A nanobody against a charged helical face of an Hpt domain

A glutamate flanked by an arginine and an aspartate lies at the heart of this site, on a helix crowded with charged side chains. The target is an Hpt domain-containing protein from Eubacteriales, and the binder is a 121-residue nanobody. Every structure and binding effect described here is computed, and nothing has been measured.

Target sequence: MTLQECYEKLGGDYGAVSSRLPSEKFIQKYVLKFAEDKTMELLESSFEGGNFDEAFRAAHTIKGMCQNLSFARLEKSSSALTEALRGGRSPEAPELLQRVREDYELTADTIKEYKSGL

Starting nanobody sequence: QVQLVESGGGLVQAGGSLRLSCAASGFTVSSNFMRWYRQAPGKEREWVAAILRRNGRTYYADSVKGRFTISRDNAKNTVYLQMNSLKPEDTAVYYCNVAIYGRKGEYIDYWGQGTQVTVSA

Numbering runs sequentially along each chain and follows no antibody scheme. The nanobody's CDR1, CDR2 and framework meet the target helix running from Pro94 to Asp109, where that glutamate is Glu102, while CDR3 reaches toward target Arg73 and the loop at Gly11. Mutations are always in the binder. Each candidate is made from, and compared with, the best design so far, called the working design.

The first candidate carries Y101R in CDR3, where the tyrosine rests against target Gly11 and Arg73. Predicted binding is greatly reduced. The complex cannot be modelled reliably, but a plausible reason is that a positive charge replaces an aromatic ring right beside a target arginine.

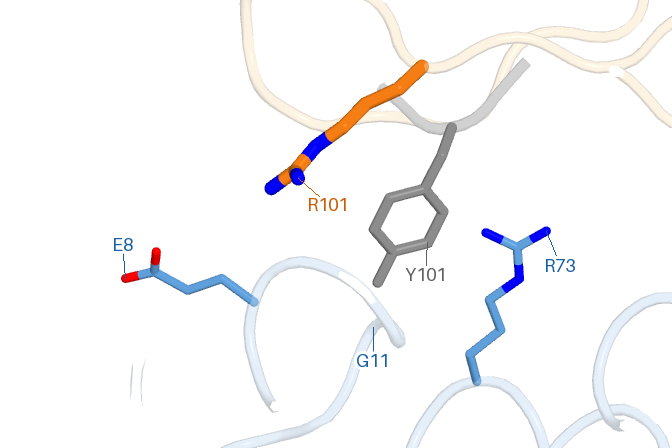
Y101R laid onto the earlier pose near target Glu8, Gly11 and Arg73, with the old side chain gray, the new one orange and target residues blue. Only one of the repeated predictions is pictured each time, with dashes for its possible hydrogen bonds; the description keeps to bonds found in a majority of the models.

L52I alters a CDR2 leucine that lies against target Glu102 and Glu105. The modelled interface deteriorates sharply. Isoleucine touches the same glutamates, yet the backbones of binder Arg53 and Arg54 lose their hydrogen bonds to Glu105. Branching closer to the main chain may nudge the loop out of position.

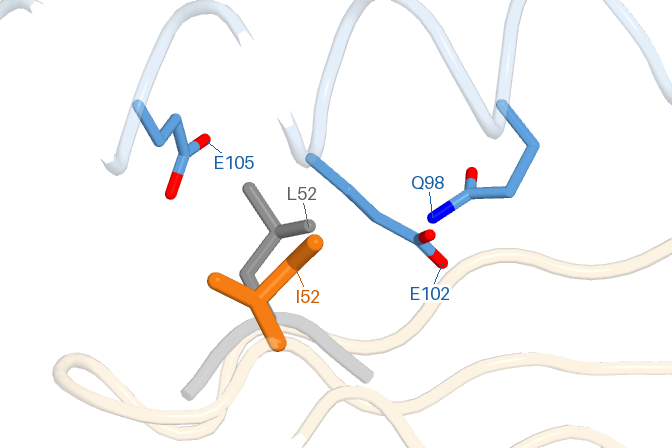
L52I with target Gln98, Glu102 and Glu105.

R35K and Y101Q come together. Arg35, in CDR1, forms a salt bridge with target Glu102 and leans against the like-charged target Arg99, while binder Tyr101 meets target Gly11 and Arg73. This candidate scores far below the working design, and its placement is uncertain. Lysine keeps the charge with less reach and glutamine gives up the ring, so either could be responsible.

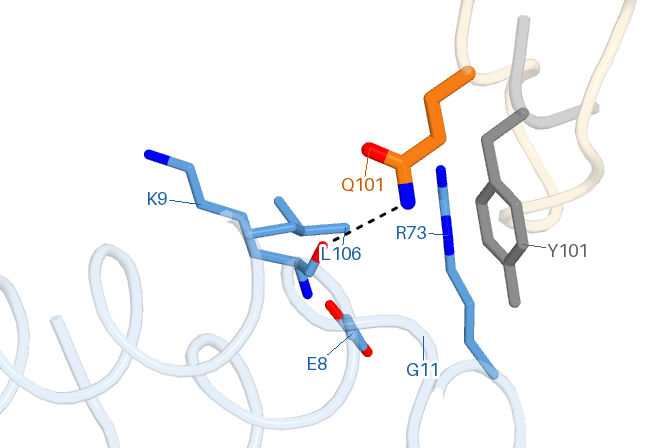
Y101Q with target Glu8, Lys9, Gly11, Arg73 and Leu106.

The next pair is R35Y and Y59W, replacing the partner of target Glu102 and a CDR2 tyrosine that lies along target Gln98 and Arg101. It underperforms badly in silico. No dependable pose emerges. Tyrosine cannot form the salt bridge and tryptophan needs more room, but their effects cannot be separated.

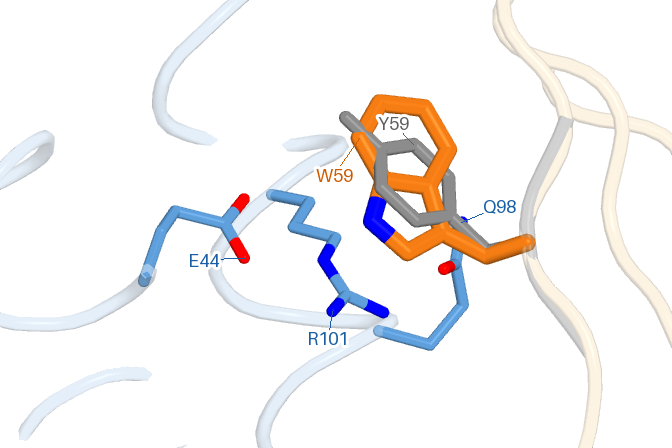
Y59W laid onto the earlier pose near target Glu44, Gln98 and Arg101.

R53K changes a CDR2 arginine that touches target Leu106 and hydrogen-bonds through its backbone to target Glu105. Predicted binding is reduced. The backbone bond survives, but the Leu106 contact goes, as does a distant salt bridge from binder Asp62 to target Arg89. Arginine's broad, flat tip may supply a contact surface that lysine lacks.

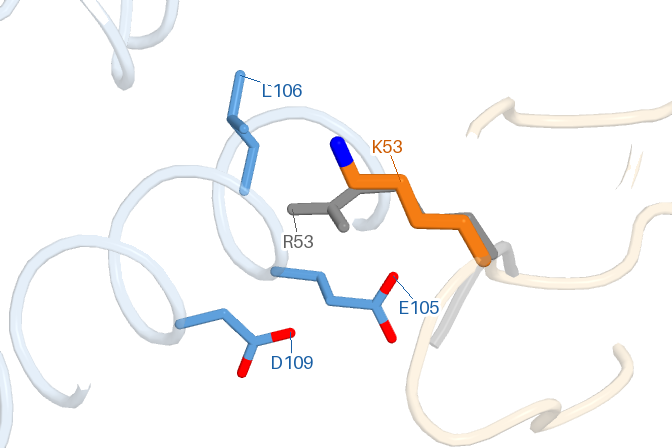
R53K with target Glu105, Leu106 and Asp109.

Y59L, on its own, replaces the ring lying along target Gln98 and Arg101. The candidate scores well below the working design. The model cannot settle on a binding position, which suggests that a smaller hydrophobic group is a poor substitute for tyrosine against these long polar side chains.

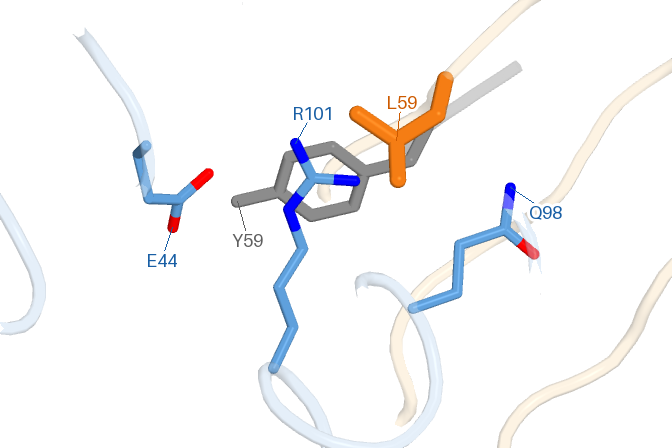
Y59L with target Glu44, Gln98 and Arg101.

Y59W returns alongside Y101E, changing the tyrosine at target Gln98 and Arg101 and the one at target Gly11 and Arg73. The modelled interface deteriorates greatly. Tryptophan keeps the old contacts and adds target Glu44, but the new glutamate only grazes target Glu8, and binder Asn55 loses its hydrogen bond to target Glu105. The contacts cast suspicion on Y101E, without clearing the tryptophan.

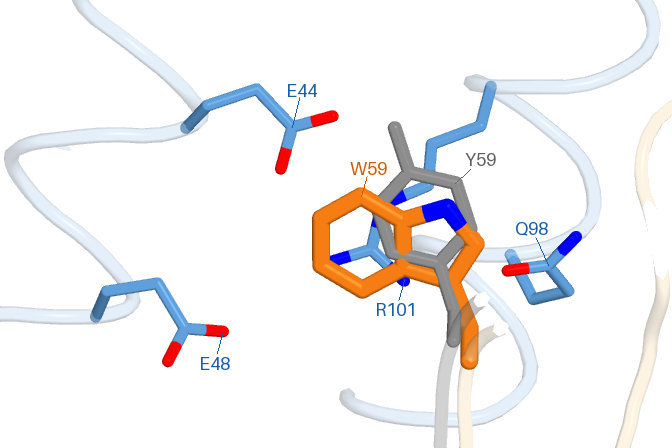
Y59W with target Glu44, Glu48, Gln98 and Arg101.

D109K reverses the charge of a CDR3 aspartate that only brushes target Arg99. Predicted binding is severely reduced. There is no trustworthy pose to inspect, but charges act over a distance. The aspartate may offset the positive charge of target Arg99 and binder Arg35, which lysine would add to.

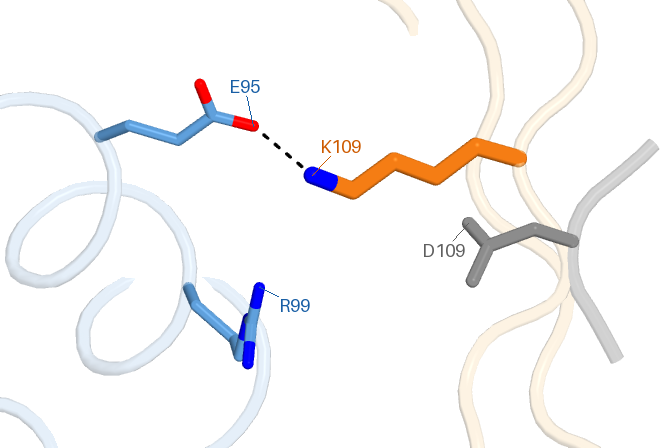
D109K with target Glu95 and Arg99.

Y59E and D109S together replace the ring at target Gln98 and Arg101 and the acid near target Arg99. The pair underperforms by a wide margin in silico, with no well-defined complex. Either loss could matter, and a glutamate placed near target Arg101 does not appear to compensate.

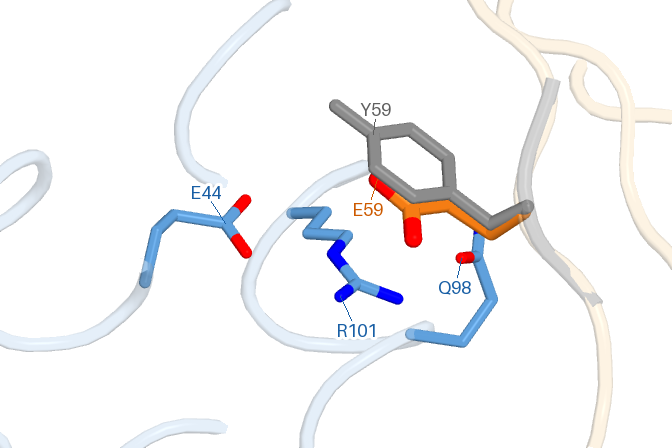
Y59E laid onto the earlier pose near target Glu44, Gln98 and Arg101.

L52F joins Y59L, altering the CDR2 side chains that cover target Glu102 and Glu105, and Gln98 and Arg101, respectively. This candidate scores far below the working design and cannot be placed reliably. Since Y59L alone does much the same, the result says little about phenylalanine.

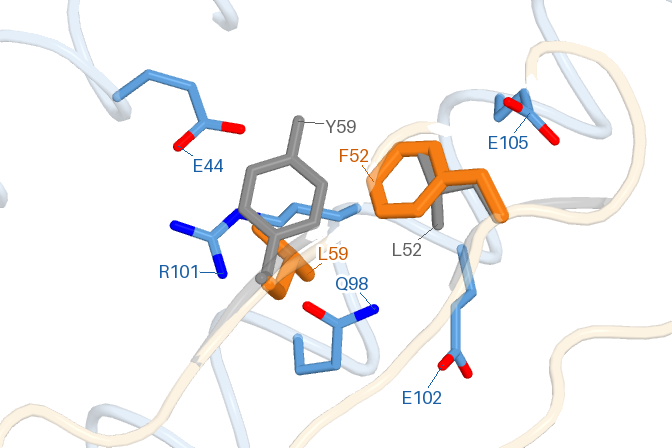
L52F and Y59L laid onto the earlier pose near target Glu44, Gln98, Arg101, Glu102 and Glu105.

Y107T shrinks a CDR3 tyrosine that presses against target Arg73 and hydrogen-bonds to target Asp103. The modelled interface improves, and this becomes the working design. Threonine only skims Arg73, and binder Tyr101 leaves target Gly11. These losses do not explain the gain, although removing a bulky ring might let the loop settle more comfortably.

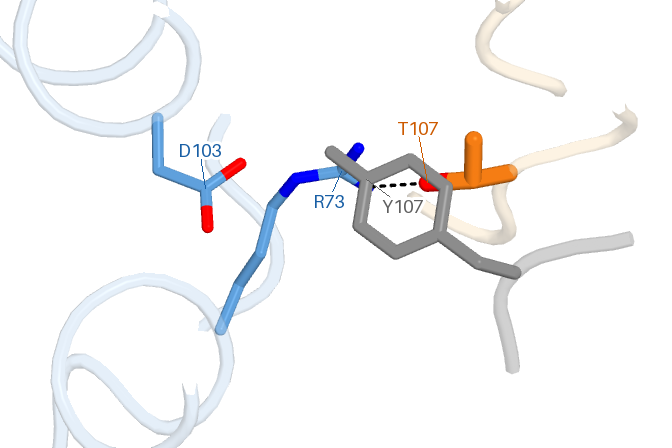
Y107T with target Arg73 and Asp103.

F33N replaces a CDR1 phenylalanine resting on target Glu102. The candidate outperforms the working design in silico and takes its place. Asparagine keeps that contact and adds a hydrogen bond to target Glu105, so a small amide probably suits this acidic patch better than a nonpolar ring. Elsewhere, binder Gly105 gains a backbone bond to target Glu8, and binder Arg35 eases away from target Arg99. Binder Arg53 trades its backbone bond to Glu105 for close contact, and binder Tyr37 loses its hydrogen bond to target Glu95.

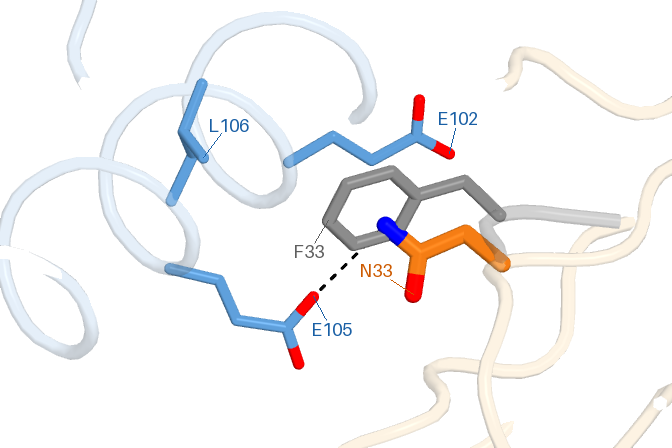
F33N with target Glu102, Glu105 and Leu106.

R103E reverses a CDR3 charge in light contact with target Glu8 and Lys9. Predicted binding is reduced. The glutamate is just as loosely engaged, so contacts offer no explanation. Longer-range repulsion from this largely acidic surface is one possibility.

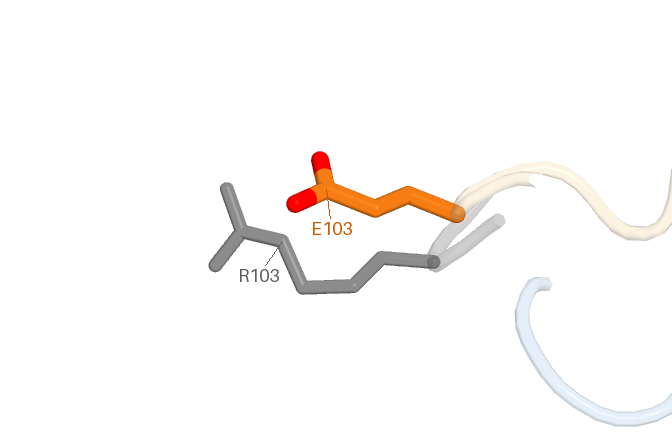
R103E, with no target residue close enough to be drawn.

L52R changes the CDR2 leucine, which now rests against target Arg101. The modelled interface deteriorates steeply. The new arginine forms a salt bridge with target Glu105 but also crowds Arg101, and binder Arg35 again approaches target Arg99. Repulsion and bulk likely outweigh both the bridge and a gained hydrogen bond from binder Tyr37 to Arg99.

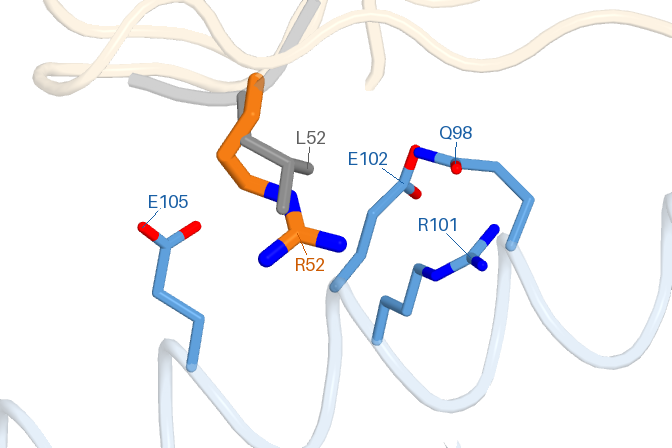
L52R with target Gln98, Arg101, Glu102 and Glu105.

K104H replaces a CDR3 lysine that forms a salt bridge with target Glu8. The candidate scores below the working design. Histidine makes no lasting contact, and binder Leu52 slips off target Arg101. Being shorter and mostly uncharged, histidine presumably cannot maintain the link to Glu8.

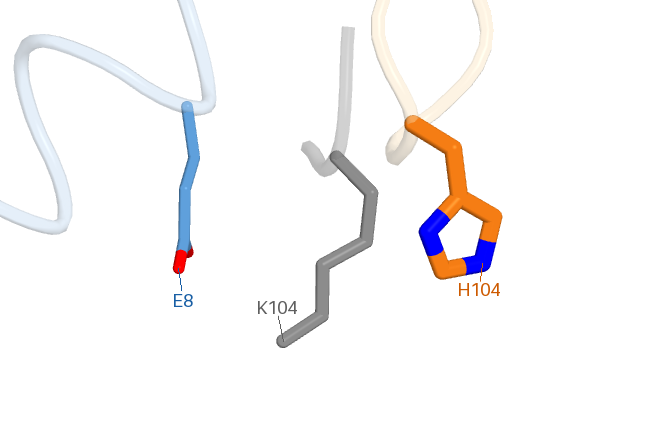
K104H with target Glu8.

Y101F removes only the hydroxyl from the CDR3 tyrosine, which now lies against target Arg73 and Leu106. It underperforms in silico. The ring keeps those contacts and binder Tyr37 regains its bond to target Glu95. However, binder Asn33 loses target Glu105, binder Leu52 loses target Arg101, and binder Gly105 loses target Glu8. The hydroxyl may help position the binder as a whole.

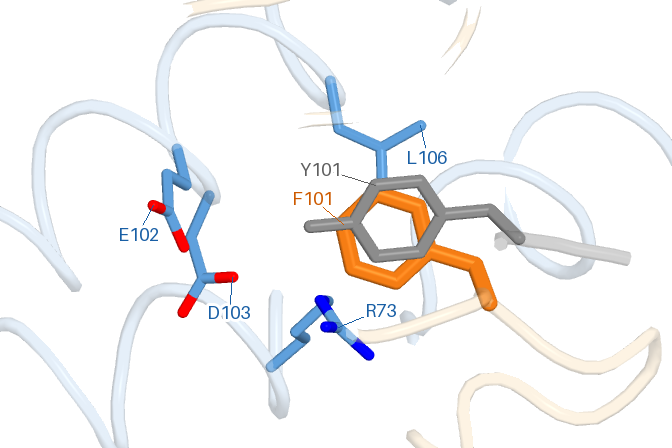
Y101F with target Arg73, Glu102, Asp103 and Leu106.

L52Q and G105F arrive together. Binder Leu52 touches target Arg101, and Gly105 in CDR3 makes backbone hydrogen bonds to target Glu8 and Arg73. Predicted binding is improved, and both mutations enter the working design. Glutamine hydrogen-bonds to target Gln98 and Glu105 while lying against Arg101 and Glu102. Phenylalanine settles onto target Gly11, Gly12, Asp13 and Ala72. A neutral amide plausibly suits the mixed charges, and small target residues leave room for a ring, but neither mutation can be credited alone. Binder Tyr37 recovers its bond to target Glu95, while binder Asn33 and Arg53 let go of Glu105 and binder Arg35 nears target Arg99 again.

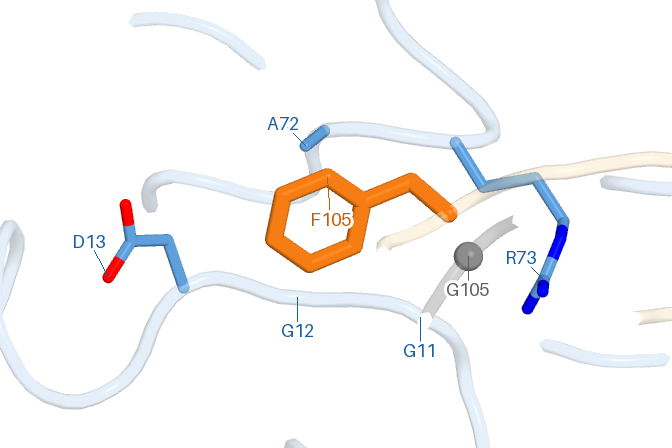
G105F, with the old binder laid onto the new pose, near target Gly11, Gly12, Asp13, Ala72 and Arg73.

R35D reverses the charge of the CDR1 arginine that bridges to target Glu102 and sits close to target Arg99. The candidate scores far below the working design, and no reliable pose is found. Although an acid might pair with Arg99, it would also face Glu102, suggesting that the salt bridge is worth more than the nearby repulsion costs.

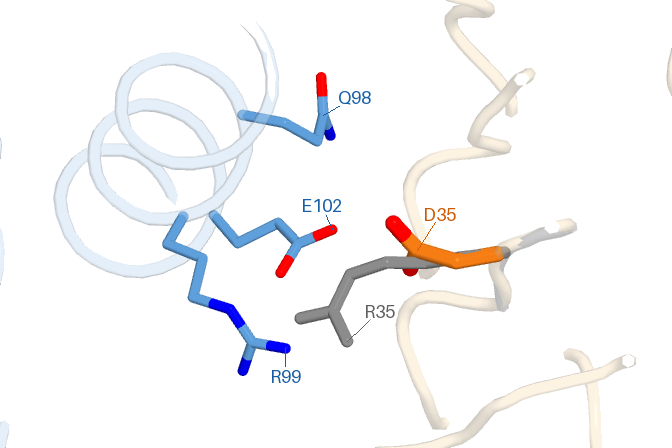
R35D laid onto the earlier pose near target Gln98, Arg99 and Glu102.

The best design overall carries F33N, L52Q, G105F and Y107T. It far outperforms the starting nanobody in silico, and its interface is predicted with confidence.

Final nanobody sequence: QVQLVESGGGLVQAGGSLRLSCAASGFTVSSNNMRWYRQAPGKEREWVAAIQRRNGRTYYADSVKGRFTISRDNAKNTVYLQMNSLKPEDTAVYYCNVAIYGRKFETIDYWGQGTQVTVSA

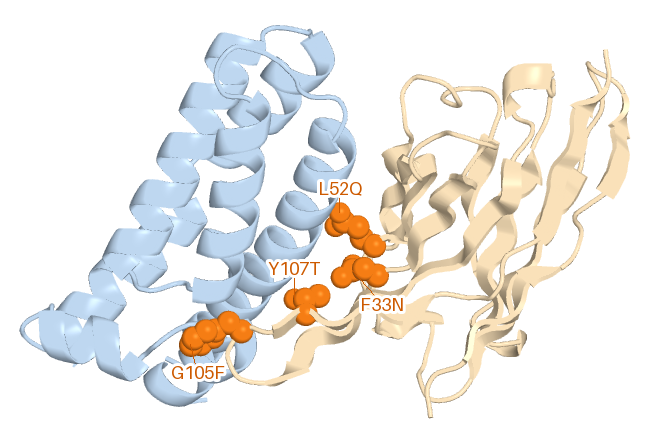
The whole final complex, with the target pale blue, the binder pale orange and side chains that differ from the start as orange spheres.

Along the target's main helix, the predictions favor arginine at binder position 35 to pair with target Glu102, and an acid at binder 109 beside target Arg99. They favor a small amide at binder 33, arginine over lysine at 53, and tyrosine at 59 across target Gln98 and Arg101. Binder Tyr37, Trp47, Arg54 and Asn55 also carry the modelled interface, though none is varied here.

In CDR3, the predictions favor tyrosine at 101, whose ring meets target Arg73 and Leu106 and which, in the final model, hydrogen-bonds to target Asp103 and the Glu102 backbone. They also favor basic residues at binder 103 and 104, and threonine over tyrosine at 107. Glutamine at binder 52 and phenylalanine at binder 105, over the target's glycine loop, are supported as a pair. The changes to avoid are isoleucine or arginine at 52, replacing the tyrosines at 59 and 101, and reversing binder charges, even those that seem hardly to reach the target.